# Editing a nanobody against a Bdellovibrio EF-hand protein

A binder at this site had to cover exposed hydrophobic side chains while accommodating the amides and charges of both signs that lay among them. The target was an EF-hand domain-containing protein from an unclassified Bdellovibrio, possibly a single domain of it, and the binder was a 125-residue nanobody. All structures and binding outcomes described here came from computational prediction, not measurement.

Target sequence: MKYFLNLLGLLVIAGCSTKPPSDRYVINSIKAADLDNSKSISRQEFKMYFQNRYAQIDAGDSGRLPAKRLCPAIFADRICEGADLNKDGYITIDELYSRLDVEFARVSAGKKDELTYKEFHQALLP

Starting nanobody: QVQLVESGGGVVQPGRSLRLSCAASGSTFSKYSMGWYRQAPGKQRELVASITSKGTLTNYADSVKGRFTISRDNSKNTMYLQMNSLKPEDTAVYYCYARRIYLDDDGDNSFELYWGQGTQVTVSS

Predicted starting complex, target first:
């Protein structure tokens, strides 16, 4: 955690602070990710959900996004840990994909190609 | 509202090719990511391929990777699936979808999802 003053002289806590998503955000994210309404989310659906969110944020098609902008915006701080392999503060889609495979394995306990809704929710928690 | 109409399905022999089209109307096509699902008789739908709204990123099921190619032409409001080296296990009804994920005014996720009616692909000798 770091502190700094803004233009108004207010103390602002910045750094590794993360907030869990609202219940409504999670429910809508699940509905968006579970395209076939199968009551589970395949590994491919999981990756496509985050791919689409990445593409929305990368409006300029730069192919790389600041981690501090991307990761909180899509509740992917845990997914993003270690994603910036060259340590330049940016994450490419390929770096994100690699971390999505790791996170999928973690929340599914390594045992399946599908997530329950509860397991998908865990992937959005800090 | 977005309406999606698939075309290009048919009956072909193994090893042949088909090209599916998904034509969109009713809203701005370039806002939507798109893709294809398929459903074989007695099976759940499975995701075949997807493409982002700008066409810059694609994804494929392992079973079709290297054989199928998804593309889109935003000037024609149409997405395509080129299916090469078709196998009997590719037999299914193929559905296109269009999806948009965005933040609403309250900062929560929201989405739009539209499905086509499907087109039959049958691969048999």
């Amino acid at each position: 955690m770091k502190y700094f003053l803004n233009l108004l002289g207010l103390l602002v806590i910045a750094g590794c602070s993360t907030k869990p998503p609202s219940d409504r955000y999670v429910i809508n994210s699940i509905k968006a990710a579970d395209l076939d309404n199968s009551k589970s989310i395949s590994r491919q659906e999981f990756k496509m959900y985050f791919q689409n969110r990445y593409a929305q944020i990368d409006a300029g098609d730069s192919g790389r996004l600041p981690a501090k902008r991307l990761c909180p915006a899509i509740f992917a701080d845990r997914i993003c840990e270690g994603a910036d392999l060259n340590k330049d503060g940016y994450i490419t889609i390929d770096e994100l994909y690699s971390r999505l495979d790791v996170e999928f394995a973690r929340v599914s306990a390594g045992k399946k190609d599908e997530l329950t809704y509860k397991e998908f929710h865990q992937a959005l928690l800090p | 509202q977005v309406q999606l109409v698939e075309s290009g399905g048919g009956v072909v022999q193994p090893g042949r090719s088909l090209r599916l089209s998904c034509a969109a109307s009713g809203s701005t096509f370039s806002k939507y990511s798109m893709g294809w699902y398929r459903q074989a008789p007695g099976k759940q739908r499975e995701l075949v391929a997807s493409i982002t709204s700008k066409g810059t990123l694609t994804n494929y099921a392992d079973s079709v990777k290297g054989r199928f190619t998804i593309s889109r032409d935003n000037s024609k409001n149409t997405m395509y699936l080129q299916m090469n080296s078709l196998k009997p296990e590719d037999t299914a009804v193929y559905y296109c979808y269009a999806r948009r994920i965005y933040l609403d005014d309250d900062g929560d996720n929201s989405f739009e999802l539209y499905w086509g009616q499907g087109t039959q692909v049958t691969v048999s000798s």

Residues were numbered sequentially along each chain, not by an antibody scheme. At the start, the binder's framework lay against target L35, Q44 and M48, CDR2 reached target Q51, A55 and D61, and CDR3 extended past target A32 to R24. Each step applied script-chosen edits to the best design so far, called the parent sequence, and was compared with it. All edits were in the binder.

## CDR3 and its neighbors

Step 1 combined N59->S, Y97->Q and D108->Y. N59 had grazed target Q44, M48, Q51 and Y97, the binder's own Y97 had rested on target L35, and D108 had a hydrogen bond to target S22 and a salt bridge to R24. The design ranked far lower. It yielded no reliable pose, so the loss could not be traced to any one edit.

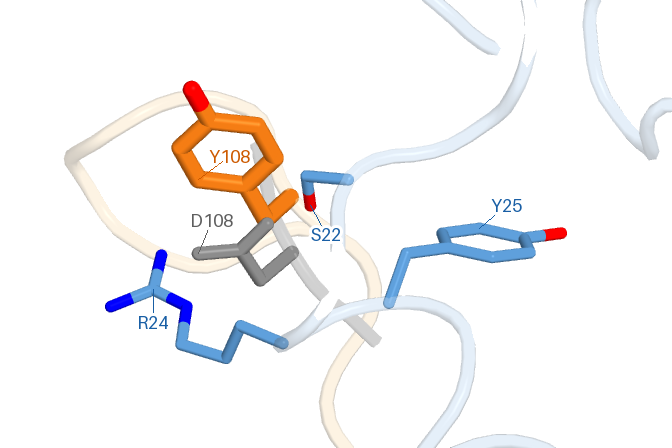
Binder edit D108->Y near target S22, R24 and Y25, with the old side chain gray, the new one orange and target residues blue. Each close-up shows one of several predicted models, with close polar atoms joined by dashes; only those that persist from model to model count as bonds in the text.

In step 2, L113->N replaced a leucine that lay against target L35. The edit was predicted to be harmless, but brought no gain and was not kept. The asparagine only brushed L35, while binder W115 came into contact with it, which may have compensated.

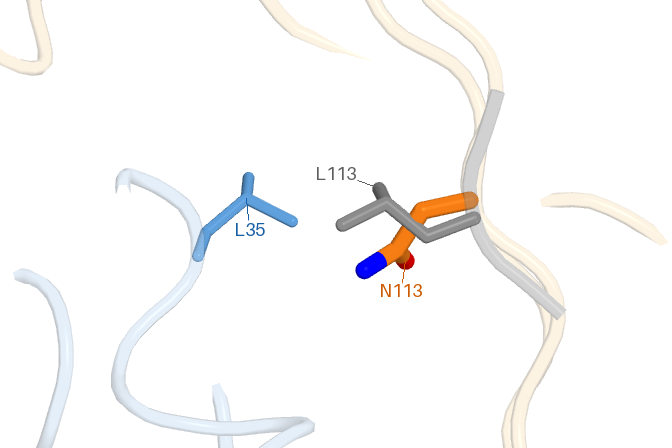
Binder edit L113->N beside target L35.

Step 3 introduced S33->M, I101->L and L113->M. S33 had hydrogen-bonded to target N52, I101 had contacted target A32 and Y49 and bonded through its backbone to Q56, and L113 had touched target L35. The variant underperformed in silico, and its placement was too uncertain to interpret. Methionine could not have reproduced the serine's hydroxyl bond, though that was only one possible cause.

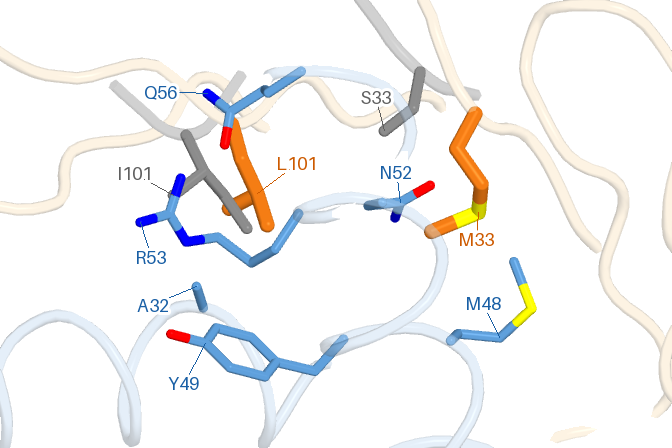
Binder edits I101->L and S33->M near target A32, Y49, N52 and Q56.

Step 4 made L103->M, at a residue with only marginal contact to target Y25 and R53. The ranking barely moved, and the parent sequence stayed. Methionine was just as peripheral, which probably explained the indifference.

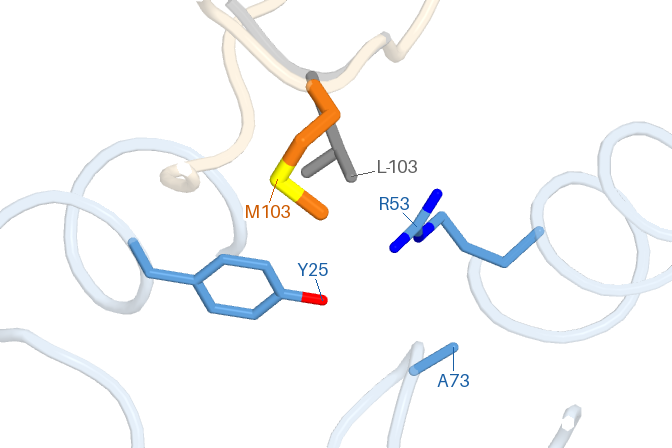
Binder edit L103->M near target Y25 and R53.

## The central helices

T52->D, in step 5, altered a CDR2 threonine resting on target A55. It was computed to be neutral and was not retained. The aspartate largely lost that contact, but new hydrogen bonds from binder K54 to the target D58 backbone and from the binder L57 backbone to target Q51 may have offset this.

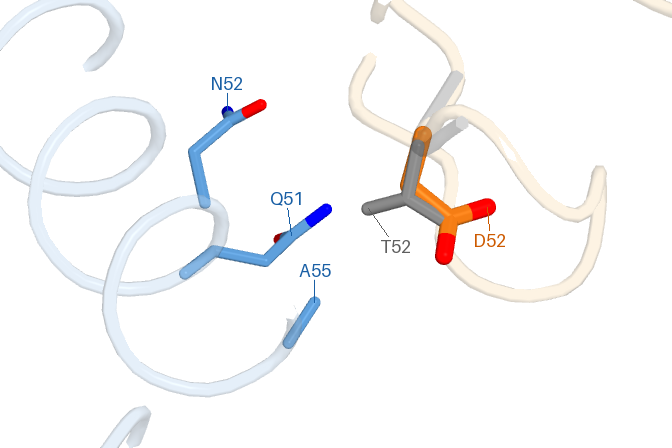
Binder edit T52->D near target Q51, N52 and A55.

Step 6 made R99->Q, where the arginine had hydrogen-bonded to the backbone of target A32 and leaned on L35. The edit was predicted to strengthen binding greatly, and the design became the parent sequence. Glutamine kept both interactions. Binder Y37 and L47 gained packing against target E45, and binder S50 bonded to target Q51, although the binder Y60 backbone lost its bond to target Q44. A shorter, neutral donor probably satisfied the backbone without forcing a bulky charge against a hydrophobic patch.

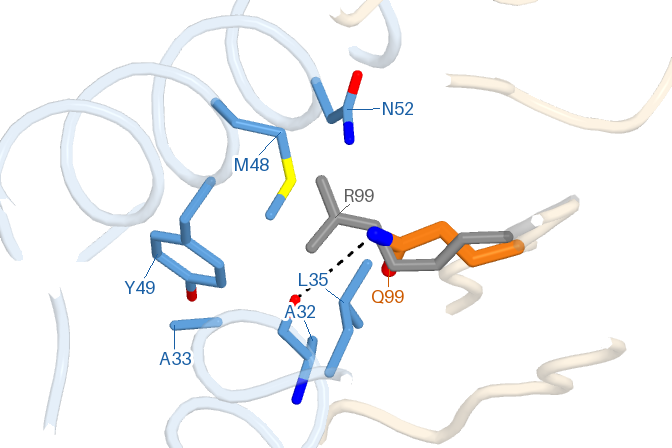
Binder edit R99->Q among target A32, L35, M48 and Y49.

## The CDR2 face and the CDR3 margin

Step 7 combined N59->R, Y102->H and F111->A. In the parent sequence, N59 hydrogen-bonded to target Q44, touched K47 and made a backbone bond to Q51. Y102 skimmed target Q56, and F111 lay on target K31. The combination was computed to be unfavorable. R59 bonded to target Y97 but brought a positive charge close to target K47, and neither H102 nor A111 held a steady contact. Repulsion and lost packing were both plausible causes.

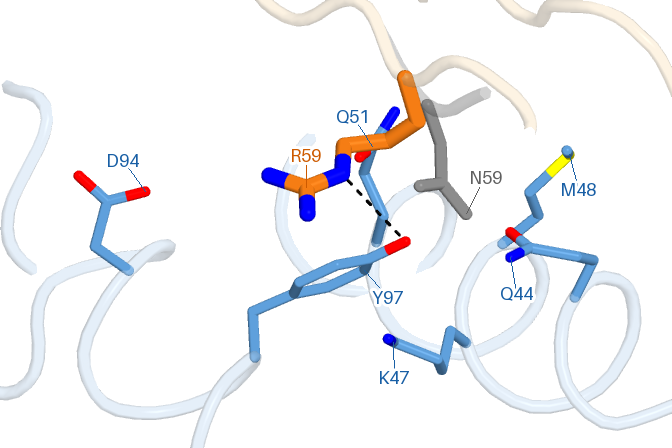
Binder edit N59->R near target Q44, K47, Q51 and Y97.

Step 8 changed the same asparagine alone, through N59->K, and the design ranked far lower. Lysine lay against target Q51 and Y97 without either of the original hydrogen bonds, and the salt bridge from binder K54 to target D61 also disappeared. A long cation seemed a poor substitute for an amide so near target K47.

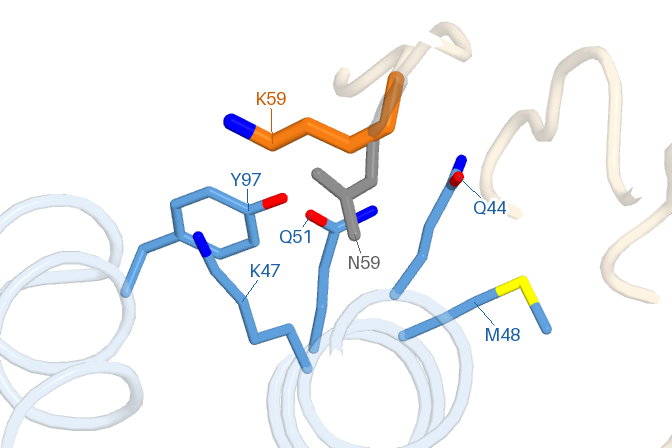
Binder edit N59->K near target Q44, K47, Q51 and Y97.

Step 9 brought together L57->V, T58->I and D108->N. L57 had packed against target Q51 and I93, T58 had glanced off target Q51 and Y97, and D108 had engaged target S22 and R24. These edits were predicted to be harmful. V57 and N108 kept the same partners, whereas I58 had no steady one, and binder S50 lost its bond to target Q51. The CDR2 face may have loosened, but no edit was isolated.

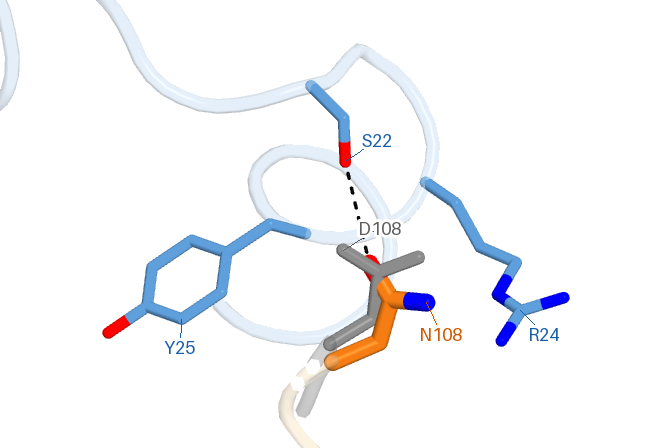
Binder edit D108->N near target S22, R24 and Y25.

The edits in step 10 were N59->Q, L103->W and N109->V. N59 had its contacts with target Q44, K47 and Q51, and L103 was barely within reach of target R53 and Q56. N109 touched target Y25 and hydrogen-bonded to N28, S29 and Y49. The design ranked about level with the parent sequence, which was kept. Q59 retained only target K47 and V109 only target N28, but W103 spread across target Y25, A32, Y49, R53 and Q56. Broad aromatic packing may have balanced the lost hydrogen bonds.

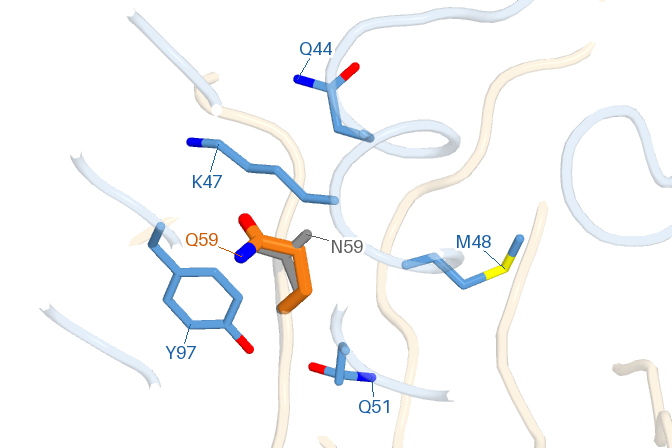
Binder edit N59->Q near target Q44, K47 and Q51.

Step 11 made T52->L, T56->I and Y102->Q. T52 had sat against target Q51 and A55, while T56 and Y102 had slight contact with target D61 and Q56, respectively. Together the edits were predicted to weaken binding. L52 shifted from target A55 to N52, I56 found no lasting partner, and Q102 settled on target Q56. Binder Y37 and L47 lost packing on target E45 and M48, suggesting that larger CDR2 side chains might have disturbed the wider fit.

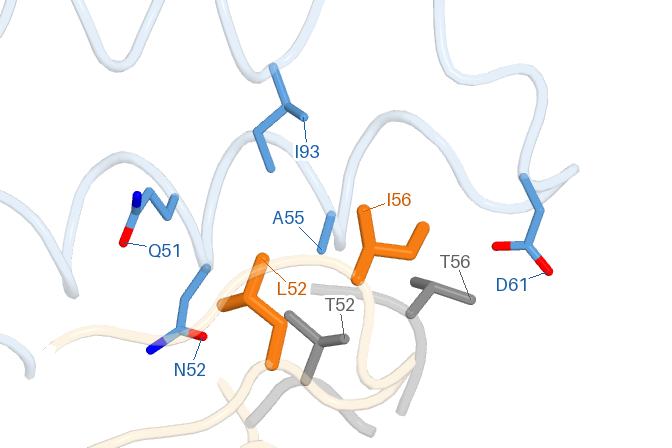
Binder edits T52->L and T56->I near target Q51, N52, A55 and D61.

Step 12 introduced T52->Q, L103->V and F111->W, at residues that had respectively touched target Q51 and A55, grazed R53 and Q56, and rested on K31. This variant underperformed by a wide margin in silico. Q52 barely reached target A55, V103 remained peripheral, and W111 covered target K31 and A32. Binder S50 and N59 both lost hydrogen bonds to target Q51. Added bulk at 52 or 111 could have been responsible, but the effects were inseparable.

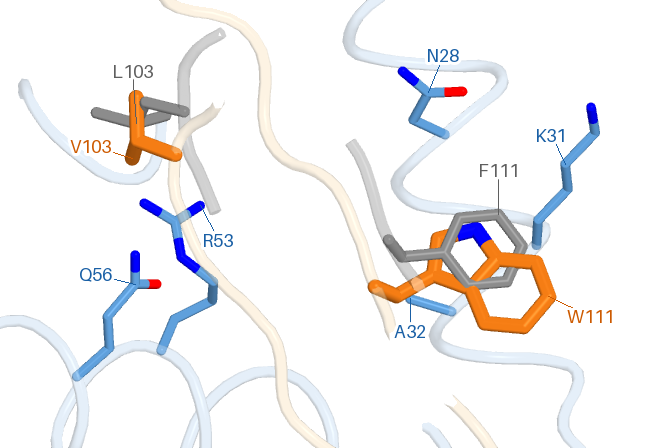
Binder edits F111->W and L103->V near target K31, A32, R53 and Q56.

In step 13, L57->K replaced the leucine lying on target Q51 and I93. The design ranked lower. Lysine preserved those contacts, reached target Y97 and formed a salt bridge with target D94, but binder S50 and N59 again lost their bonds to target Q51. The exposed ion pair apparently did not repay the disturbance nearby.

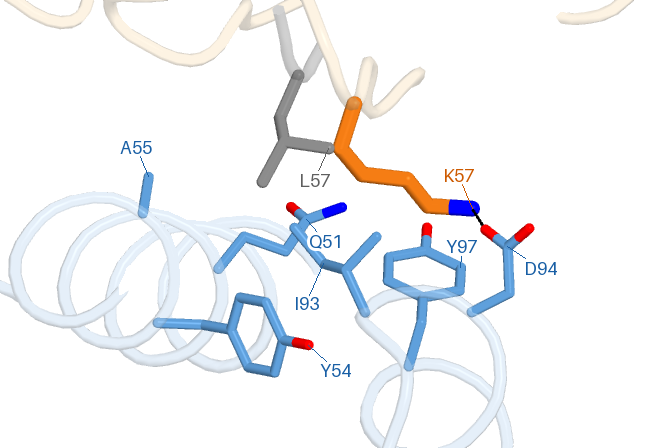
Binder edit L57->K near target Q51, I93, D94 and Y97.

## The R24–A32 helix and the surface around target Q51

Step 14 made F111->P, removing the aromatic ring that rested on target K31. The edit was predicted to be helpful and entered the parent sequence. Proline fitted against target N28, K31 and A32, even as binder D108 lost its bond to target S22 and binder N109 released target Y25 and S29. Tryptophan had also reached A32, so proline's compact shape and restraint of the loop backbone were likelier explanations than contact alone.

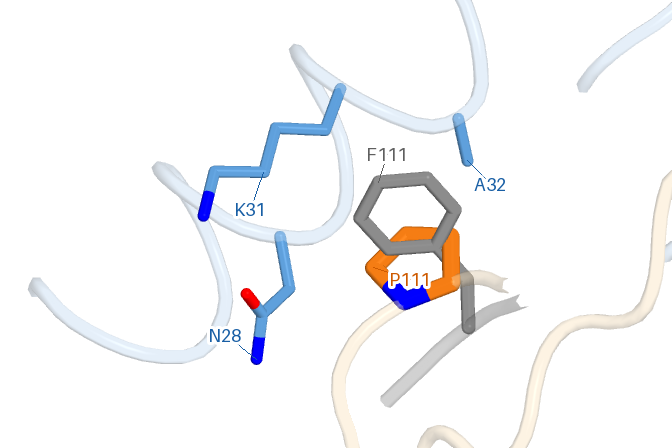
Binder edit F111->P beside target N28, K31 and A32.

Step 15 combined S50->I, L57->Y and D108->L. S50 had touched target M48 and bonded to Q51, L57 had lain on target Q51 and I93, and D108 had a salt bridge with target R24. The design outperformed the parent sequence in silico and replaced it. I50 packed against target M48 and Q51. Y57 covered target Q51, Y54, A55 and I93 and hydrogen-bonded to D58 and the G63 backbone. L108 lay along target Y25, N28 and S29, with a backbone bond to N28. Wider packing and the tyrosine's hydroxyl probably outweighed the polar contacts given up, though the credit belonged to the three edits jointly.

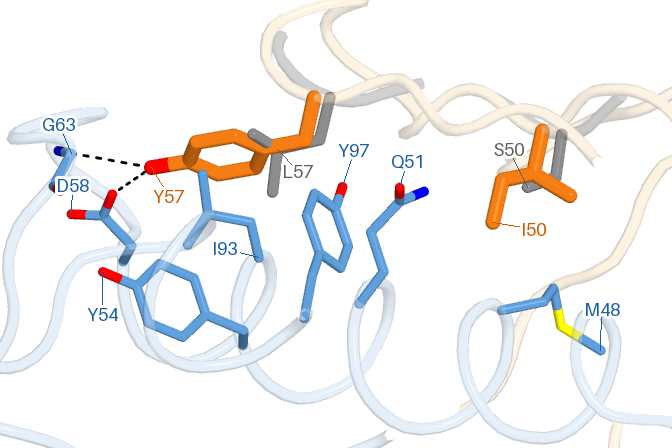
Binder edits L57->Y and S50->I near target M48, Q51, Y54, D58, G63 and I93.

S110->E, in step 16, changed a serine that scarcely met target N28 and K31. It was computed to make little difference and was not adopted. Glutamate formed a salt bridge with target K31, but such a pair probably gained little where water competed for both charges.

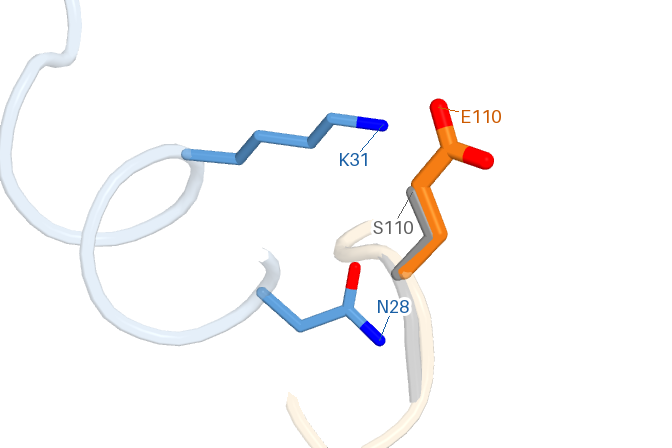
Binder edit S110->E near target N28 and K31.

Step 17 made N59->I, Y97->F and L113->G. N59 had bonded to target Q44 and touched target Y97, while binder Y97 and L113 had both covered target L35. The set was computed to be strongly unfavorable. I59 packed on target K47, Q51 and Y97 without the hydrogen bond, F97 contacted target L35 and M48, and G113 made no steady contact. Losing the amide, the hydroxyl or the leucine could each have contributed.

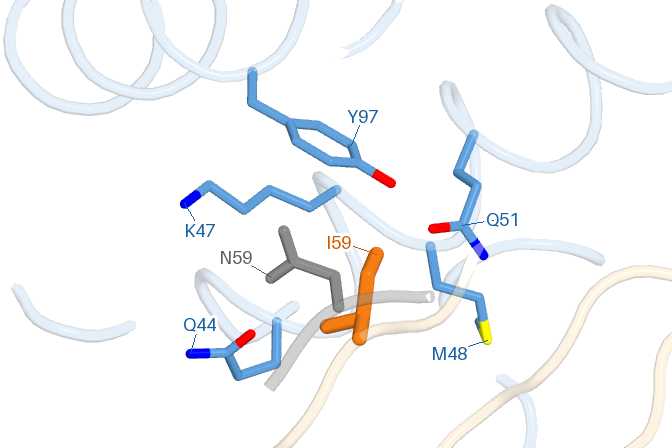
Binder edit N59->I near target Q44, K47, Q51 and Y97.

Step 18 applied I101->L alone, at the residue that touched target A32 and Y49 and made a backbone bond to Q56. The rank was essentially unchanged, and the parent sequence stood. Leucine lost Y49 but kept the other two interactions. This tolerance hinted that the other edits mattered more in step 3, although the parent sequence had since changed.

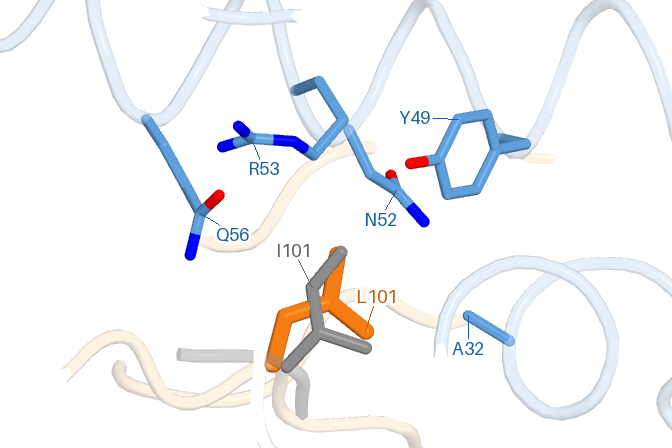
Binder edit I101->L near target A32, Y49 and Q56.

## The interface as a whole

The best design was that of step 15, carrying S50->I, L57->Y, R99->Q, D108->L and F111->P. It ranked far higher than the starting nanobody, and its interface was predicted with confidence.

Final nanobody: QVQLVESGGGVVQPGRSLRLSCAASGSTFSKYSMGWYRQAPGKQRELVAIITSKGTYTNYADSVKGRFTISRDNSKNTMYLQMNSLKPEDTAVYYCYAQRIYLDDDGLNSPELYWGQGTQVTVSS

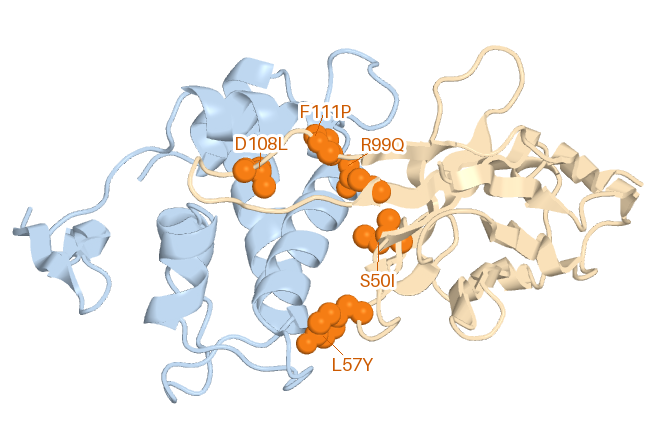
The whole final complex, with the target pale blue, the binder pale orange and side chains that differ from the start shown as orange spheres.

The predictions favored a neutral hydrogen-bond donor at binder position 99, facing the backbone of target A32, and a compact, rigid proline at 111, against target K31 and A32. As a group, they favored aliphatic side chains at binder 50 and 108, over target M48 and Y25, and a tyrosine at 57 that both packed and hydrogen-bonded. Binder Y37, L47, Y97, L113 and W115 supplied aromatic and aliphatic cover for target L35 and M48. Polar anchors joined binder S33 to target N52, N59 to Q44, K54 to D61, and D104 to R24.

The predictions argued against lysine at binder 57 and a positive charge at 59, where asparagine was best left in place. Larger side chains at 52 were also suspect, though seen only in combination. New salt bridges brought no predicted gain, and the modelled interface rewarded close-fitting, uncharged side chains more than added charge.